Redesigning a nanobody against an Asgard flavodoxin-like protein

A surface that mixes charged and oily side chains poses a double problem: a binder must cover the nonpolar groups without leaving the neighboring charges stranded, cut off from both water and a partner. The site studied here, on a flavodoxin-like domain-containing protein from the Asgard group, was of this kind. Its helical and loop segments set glutamates, an aspartate and arginines among leucines and a tyrosine. All structures and changes in binding described here were computed, not measured.

The target sequence was: MKETLIVYGTRYGATPESCAVIQKILEKEHNQHVEIWDLKDYRACPDLDDFDNVIVSSGIEYGKWTENAEKFLKERNFDSKKLAVFISSYYAGEEDLYEYANENFLEKVLDKYGHVKPVKIAAFGGKIPKKELPKIADERLLGRIPEHQNDNRDWDKIEAWAHEVGKIFSKD

The starting nanobody was: QVQLQESGGGLVQAGGSLRLSCAASGSIDSDDIMGWYRQAPGKQREFVALSIQRYSSLAGSVKGRFTISRDNAKNTVYLQMNSLEPEDTAVYYCNVFKDDEDYWGQGTQVTVSA

Modelled complex:
């Protein structure tokens, strides 16, 4: 049984929900023992020496990772580990803006750190909590999500990615 | 900091075409979002289209009929509106989102007669 750590940064709670679904799939179907850690508690985060595999994830606000999730990528050593990375961004859930989000919020961020060599990456849609809608100065999102959706995640896509990651994480 | 000037609105019969232009003053780069919104009388303003870098996005109600393009050298965004319908009648507003702030033009009227 492989040991897997999922760490996440979040502002609105979409990322931990995705982490919980990924954990269930990895444990039930890919023989992983999975721990999930909220990087708000950065200093208490478990030592990577205890894990074979790592998933790093972050929500995106104003085009940026959470400070602690990006700090985790920058400062931790992933040598001898299999690393997967995903983001949650409302833009990545819109078909015509997926490539914009994937390039600017995921690939370019990972490219800053030469030691970060993920075996799998993904950009997923996001969720904007209803109470945060009036605080967002971006009426572009409100005009695209009138009354029917503040959450454009594709759960089939998230689950398929979890199975792909599980296959890789189970090897060796 | 950013001033916007729309042009190209007017009266057109259903099935016709119009091209809106919006020139921005000030410093605009490809990472800034330029776009179009519209507001019909008695309705909320709604998203029409945006352009960011080489990417664009259009509202579902106008896909296939409208296109957005951008000339970064001129700080100008265009909205090509084809196959116009009476439901497209609205004031069309140019928008720029830069440094977490929205800038709006004064609007240009588009009227589509049956």
């Amino acid at each position: 049984m492989k040991e897997t750590l999922i760490v996440y940064g979040t502002r609105y709670g979409a990322t931990p929900e995705s982490c919980a679904v990924i954990q269930k799939i990895l444990e039930k179907e890919h023989n992983q023992h999975v721990e999930i850690w909220d990087l708000k508690d950065y200093r208490a985060c478990p030592d990577l020496d205890d894990f074979d595999n790592v998933i790093v994830s972050s929500g995106i606000e104003y085009g940026k990772w959470t400070e602690n999730a990006e700090k985790f990528l920058k400062e931790r050593n992933f040598d001898s580990k299999k690393l997967a990375v995903f983001i949650s961004s409302y833009y990545a859930g819109e078909e015509d803006l997926y490539e914009y989000a994937n390039e600017n919020f995921l690939e370019k961020v990972l490219d800053k750190y030469g030691h970060v060599k993920p075996v799998k990456i993904a950009a997923f849609g996001g969720k904007i909590p209803k109470k945060e809608l009036p605080k967002i100065a971006d009426e572009r999102l409100l005009g695209r999500i009138p009354e029917h959706q503040n959450d454009n995640r594709d759960w089939d896509k998230i689950e398929a990615w979890a199975h792909e990651v599980g296959k890789i994480f189970s090897k060796d | 900091q950013v001033q916007l000037q729309e042009s190209g609105g007017g009266l057109v019969q259903a099935g016709g075409s119009l091209r809106l232009s919006c020139a921005a003053s000030g410093s605009i780069d490809s990472d800034d979002i330029m776009g179009w919104y519209r507001q019909a009388p008695g309705k909320q303003r709604e998203f029409v289209a945006l352009s960011i870098q080489r990417y664009s996005s259009l509202a579902g109600s106008v896909k296939g009929r409208f296109t957005i393009s951008r000339d970064n050298a001129k700080n100008t965004v265009y909205l090509q509106m084809n196959s116009l319908e009476p439901e497209d009648t609205a004031v069309y507003y140019c928008n720029v989102f830069k440094d977490d702030e929205d800038y709006w033009g004064q609007g240009t009227q588009v009227t589509v007669s049956a």

Residues are numbered sequentially along each chain, not by an antibody scheme. In the starting model, the binder's CDR2 lay against target residues D96 to N104, while CDR1, CDR3 and part of the framework gathered around target R140. Each round altered the incumbent, the best design up to that point, and was judged against it.

1. The changes Q53R and L58N, both in CDR2, gave a variant predicted to bind far worse. Binder Q53 had rested against target Y100 and hydrogen-bonded to target N104, while L58 only grazed target D96. The variant could not be placed reliably. Arginine may have been too long for the glutamine's role, but the paired changes could not be judged separately.

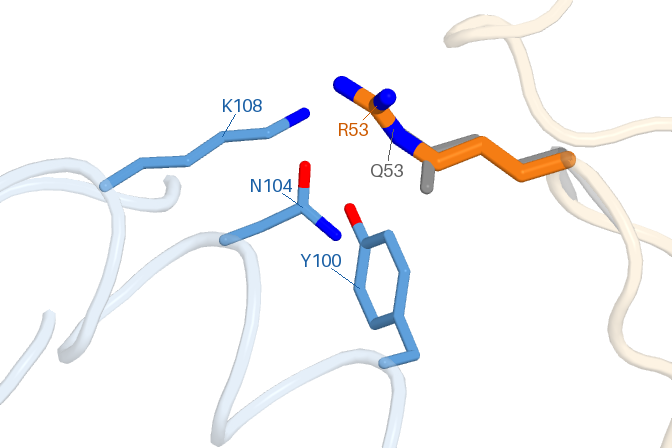
Q53R overlaid on the earlier pose near target Y100, N104 and K108, with the old side chain gray, the new one orange and target residues blue. These views use one predicted model apiece and draw its polar contacts as dashes; the discussion ignores those that don't recur across predictions.

2. With L50H and S57R in CDR2, the nanobody was predicted to bind far worse. Binder L50 had leaned on target R140, and S57 had touched target L97 while hydrogen-bonding to target D96 and R144. No dependable pose emerged. An arginine at 57 would bring bulk and like charge close to R144, though the histidine could also have contributed.

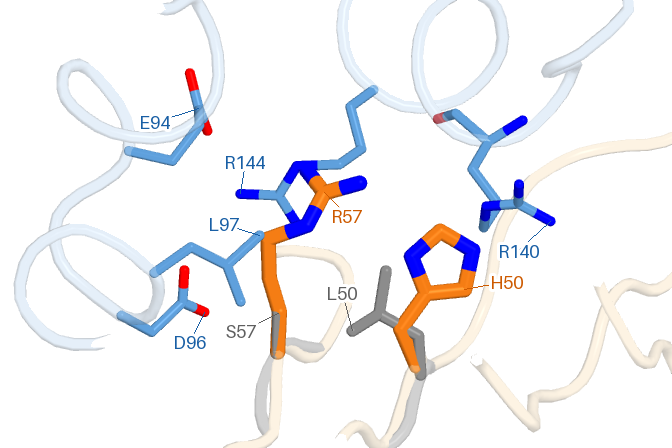
L50H and S57R overlaid on the earlier pose, with target D96, L97, R140 and R144.

3. S57Q alone was predicted to bind far worse, and its placement was uncertain. Glutamine can donate and accept hydrogen bonds, as serine can, but does so farther from the backbone. The space among target D96, L97 and R144 probably suited only a short side chain.

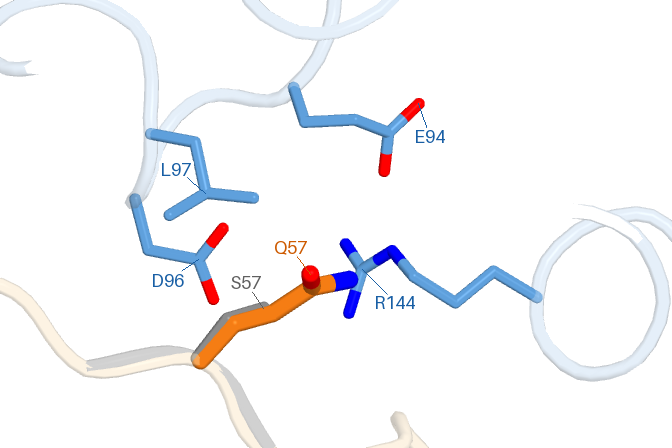
S57Q overlaid on the earlier pose beside target E94, D96, L97 and R144.

4. After the CDR2 change I52Y, predicted binding was far worse. The isoleucine had supplied a compact nonpolar surface against target Y100. Although aromatic rings can stack, the variant found no convincing pose, suggesting that a tyrosine did not fit this space.

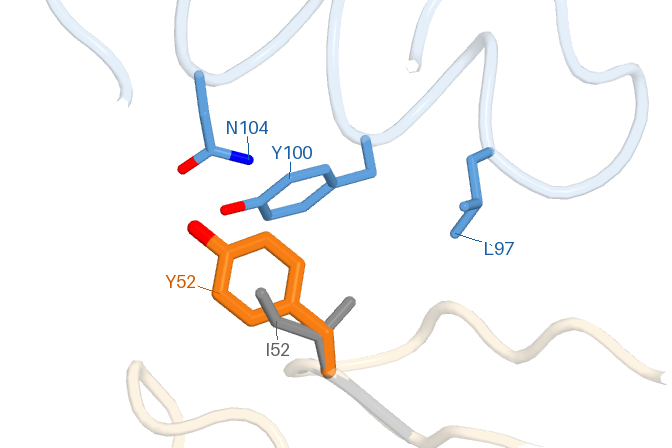
I52Y overlaid on the earlier pose among target L97, Y100 and N104.

5. Combining I52V with R54E in CDR2 yielded a design predicted to bind far worse, with no reliable pose. Valine shortened the side chain that met target Y100. Glutamate put a negative charge where binder R54 had formed a salt bridge with target E103. Repulsion was a plausible cause, although the charge reversal was not tested alone.

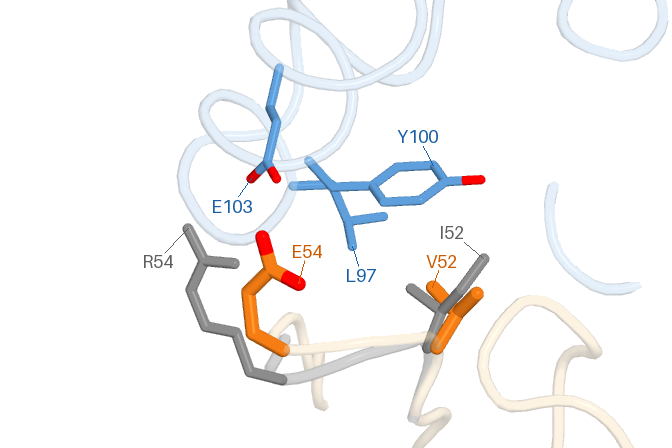
I52V and R54E overlaid on the earlier pose, with target L97, Y100 and E103.

6. The pair I52P and S57A was predicted to bind far worse. Proline constrained the backbone at the contact with target Y100, and alanine lacked the hydroxyl that serine could offer target D96 and R144. Either might explain why the complex could no longer be modelled with confidence.

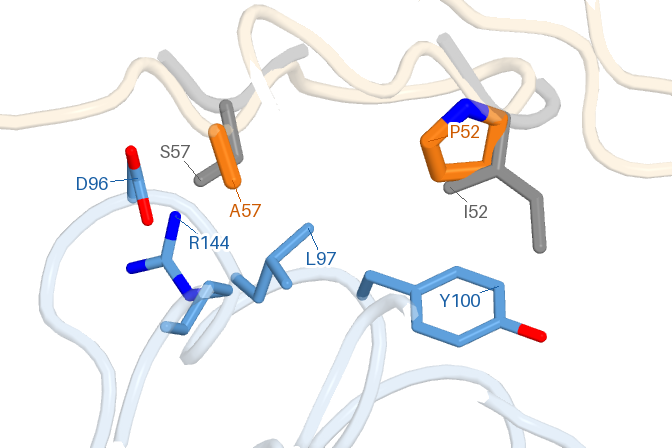
I52P and S57A overlaid on the earlier pose, with target D96, L97, Y100 and R144.

7. L58Y in CDR2 and N95Y in CDR3 together made predicted binding far worse. Binder L58 had made little contact, whereas N95 had hydrogen-bonded to target R140. The rings may have crowded the interface, but without a trustworthy pose neither could be singled out.

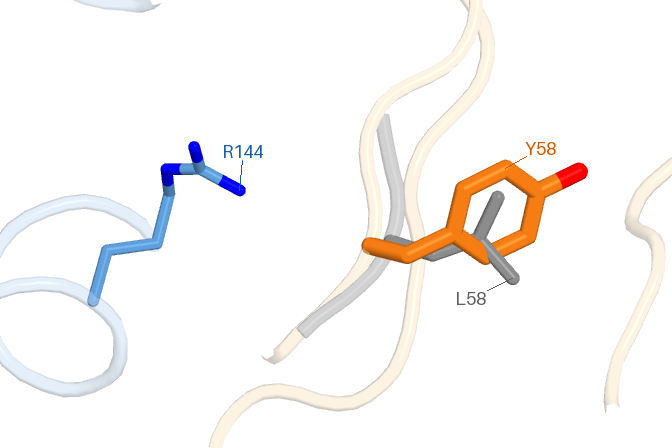
L58Y overlaid on the earlier pose near target R144.

8. The variant carrying S56T in CDR2 and F97Y in CDR3 was predicted to bind worse. Threonine brushed target D96 as serine had, and tyrosine lay against target R140 as phenylalanine had. The contacts did not explain the decline.

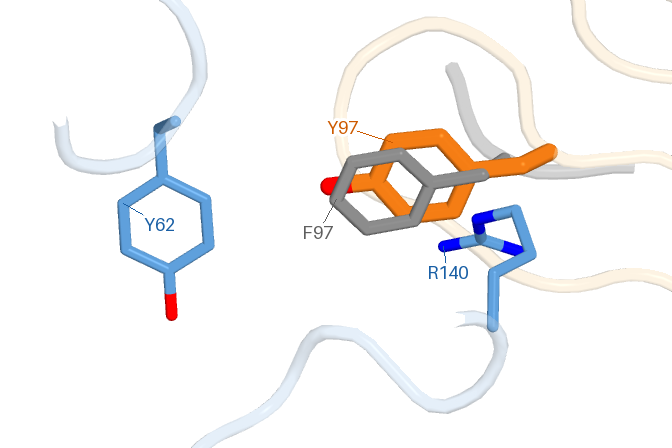
F97Y with target Y62 and R140.

9. For Y55W in CDR2, the prediction was far worse binding, and the pose was unreliable. Binder Y55 had done double duty, lying against target E99 and Y100 while hydrogen-bonding to target E103. Tryptophan is broader and has no hydroxyl, so it probably could not reproduce that combination.

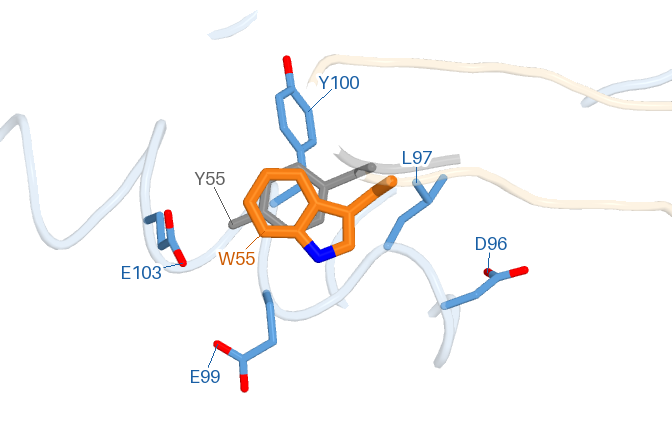
Y55W with target D96, L97, E99, Y100 and E103.

10. L50G in CDR2 and D100S in CDR3 produced a design predicted to bind better, and it became the incumbent. The pose shifted. Binder L50 had pressed against target R140, whereas glycine only skimmed target L141. Binder D100 had grazed target Y62, and serine made no lasting contact. Elsewhere, binder I33 gained contact with target L141, and framework F47 with target L141 and L142. Framework Y37 lost its contacts with target E139 and R140, including a hydrogen bond to the R140 backbone. Removing the leucine may have let the target's nonpolar loop settle closer, but neither change was tested alone.

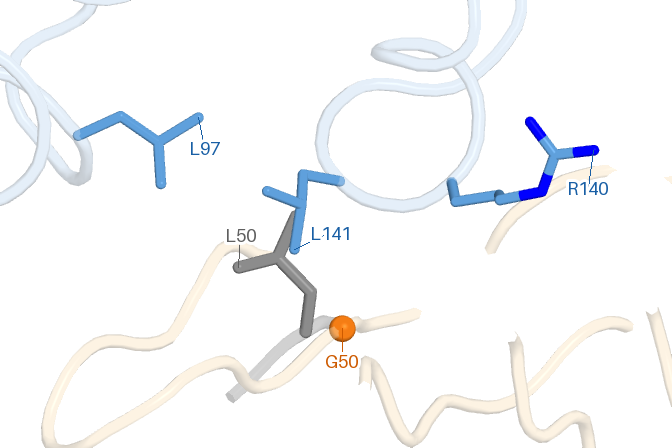
L50G with target L97, R140 and L141.

11. Introducing F97R into CDR3 gave a nanobody predicted to bind far worse. Binder F97 had lain against target R140, and aromatic rings generally pair well with arginine. The replacement set positive charge against positive charge, a likely reason that no credible pose was found.

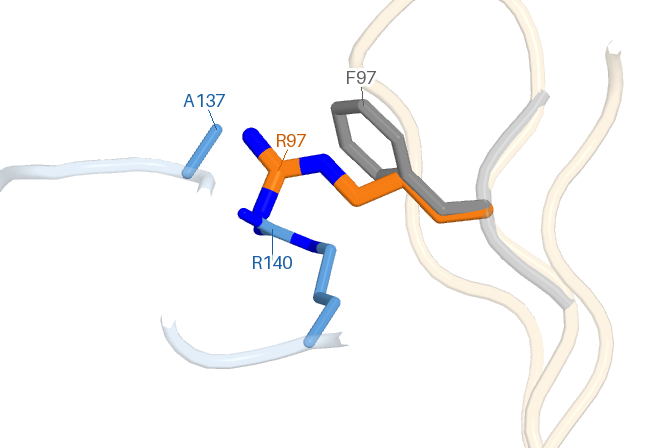
F97R overlaid on the earlier pose near target A137 and R140.

12. With L58P in CDR2, the design was predicted to bind better and took over as the incumbent. Proline, like leucine, scarcely reached target D96. The new contact lay elsewhere, in a salt bridge from framework K63 to target E95. By restricting the backbone, proline may have positioned the segment carrying that lysine.

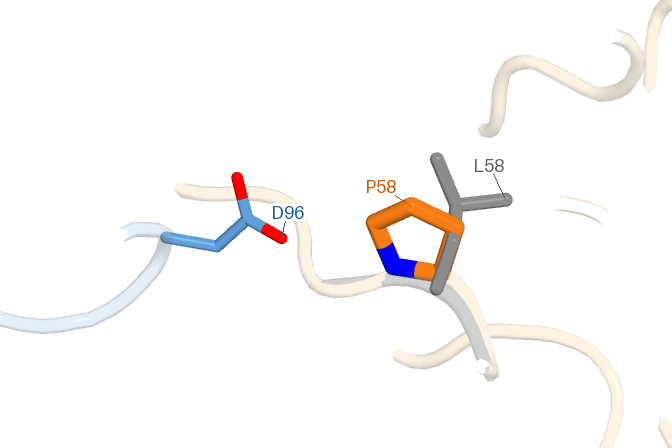
L58P beside target D96.

13. P58V was predicted to bind worse. The glancing contact with target D96 remained, but the salt bridge between binder K63 and target E95 disappeared. Since neither leucine nor valine supported that bridge, proline's backbone shape seemed to matter more than its nonpolar character.

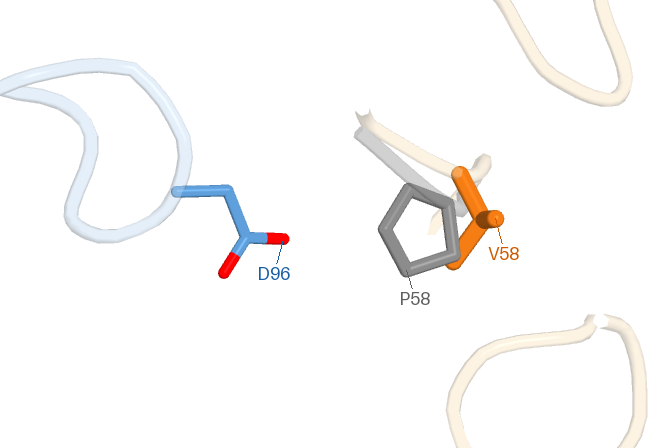
P58V beside target D96.

14. The CDR1 change I33L led to far worse predicted binding and an uncertain pose. Binder I33 had fitted against target R140 and L141. Leucine has the same atoms but branches one carbon farther out, so this contact apparently depended on shape as well as hydrophobicity.

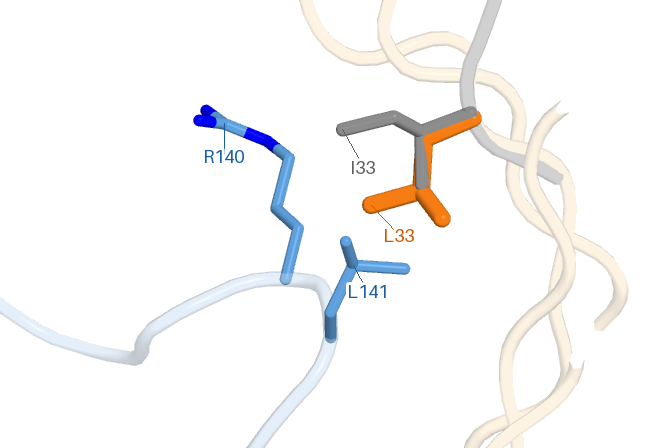
I33L overlaid on the earlier pose, with target R140 and L141.

15. S56R in CDR2 was predicted to bind far worse. The serine had only brushed target D96, and the acidic surroundings might have seemed suited to arginine. Yet the variant could not be placed dependably. The old contact offered little explanation, though the extra bulk may have disturbed the loop.

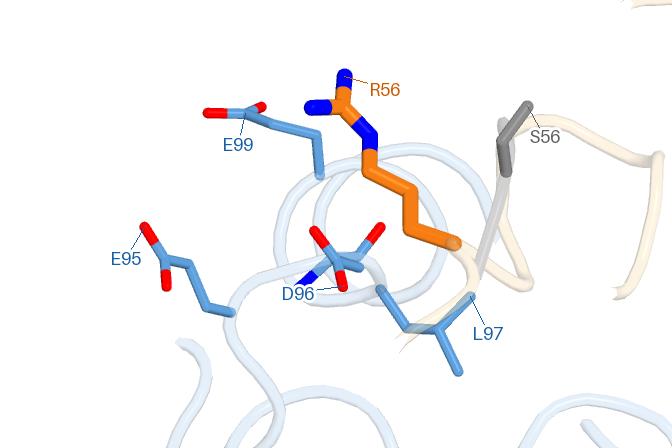
S56R overlaid on the earlier pose near target E95, D96, L97 and E99.

16. When I52T and R54P were combined, the nanobody was predicted to bind far worse and had no reliable pose. Threonine put a hydroxyl where binder I52 had met the nonpolar surfaces of target Y100 and L141. Proline removed the charge that had paired with target E103 and may also have distorted CDR2. Their separate effects were unknown.

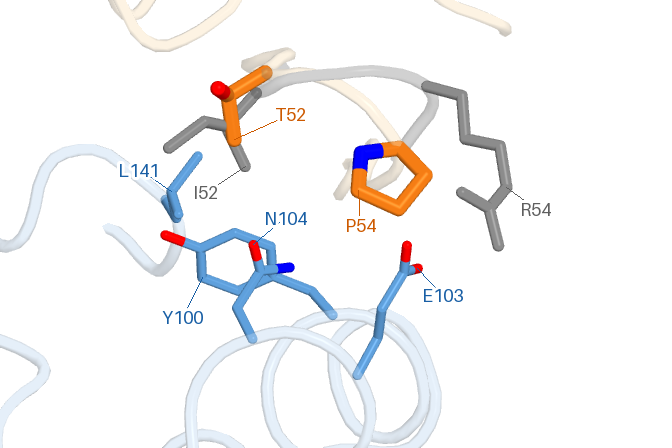
I52T and R54P overlaid on the earlier pose, with target Y100, E103, N104 and L141.

17. S56G in CDR2 with D102Y in CDR3 resulted in far worse predicted binding. Glycine kept the faint contact with target D96. Tyrosine rested against target R140 but could not replace the salt bridge made by binder D102. Losing that charge pair was the most visible cost, though glycine may also have loosened CDR2.

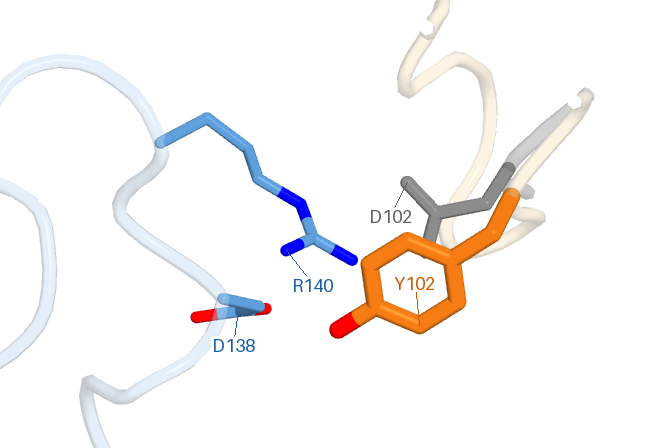
D102Y with target D138 and R140.

18. A variant with I52W and F97S was predicted to bind far worse. It adopted a different pose, in which binder W52 met target E35, W37 and P46 instead of Y100 and L141. Serine at binder position 97 made no persistent contact, leaving target R140 without that aromatic partner. Together, the changes apparently undid the original fit.

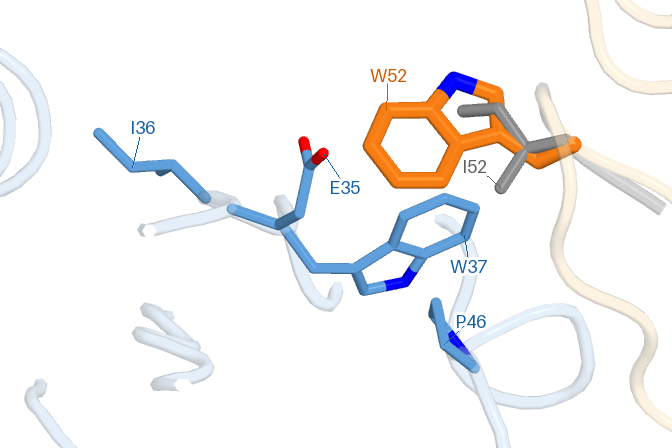
I52W with target E35, I36, W37 and P46, shown with the two binders superimposed.

The best design was the incumbent from round 12, carrying L50G, L58P and D100S. It was predicted to bind far better than the starting nanobody, and its interface was modelled with confidence.

Its sequence was: QVQLQESGGGLVQAGGSLRLSCAASGSIDSDDIMGWYRQAPGKQREFVAGSIQRYSSPAGSVKGRFTISRDNAKNTVYLQMNSLEPEDTAVYYCNVFKDSEDYWGQGTQVTVSA

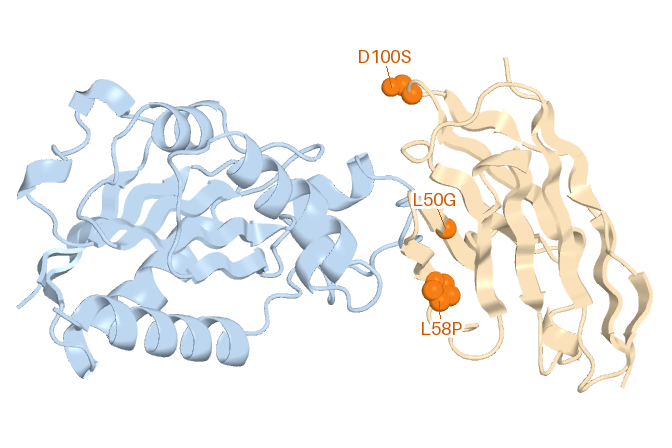
The whole final complex, with the target pale blue, the binder pale orange and side chains that differ from the start as orange spheres.

On the target's helical side, the predictions favored a closely fitted CDR2. Binder I52 provided a branched nonpolar side chain against target Y100 and L141, and Q53 an amide for target N104. Binder R54 supplied a positive charge, and Y55 a ring bearing a hydroxyl, both engaging target E103. The small S57 touched target L97 and, in the final model, hydrogen-bonded to the backbone of target L141.

At the target's R140 loop, the predictions favored nonpolar cover from binder I33 and F47, with the ring of F97 and the negative charge of D102 attending the arginine. They also favored glycine at 50, tested only with serine at 100, and proline at 58, which accompanied a salt bridge from binder K63 to target E95. The changes to avoid, on these predictions, were added bulk at binder positions 52 and 55 to 57, altered branching at 33, positive charge facing target R140, and probably any loss of the salt bridges to target E103 and R140.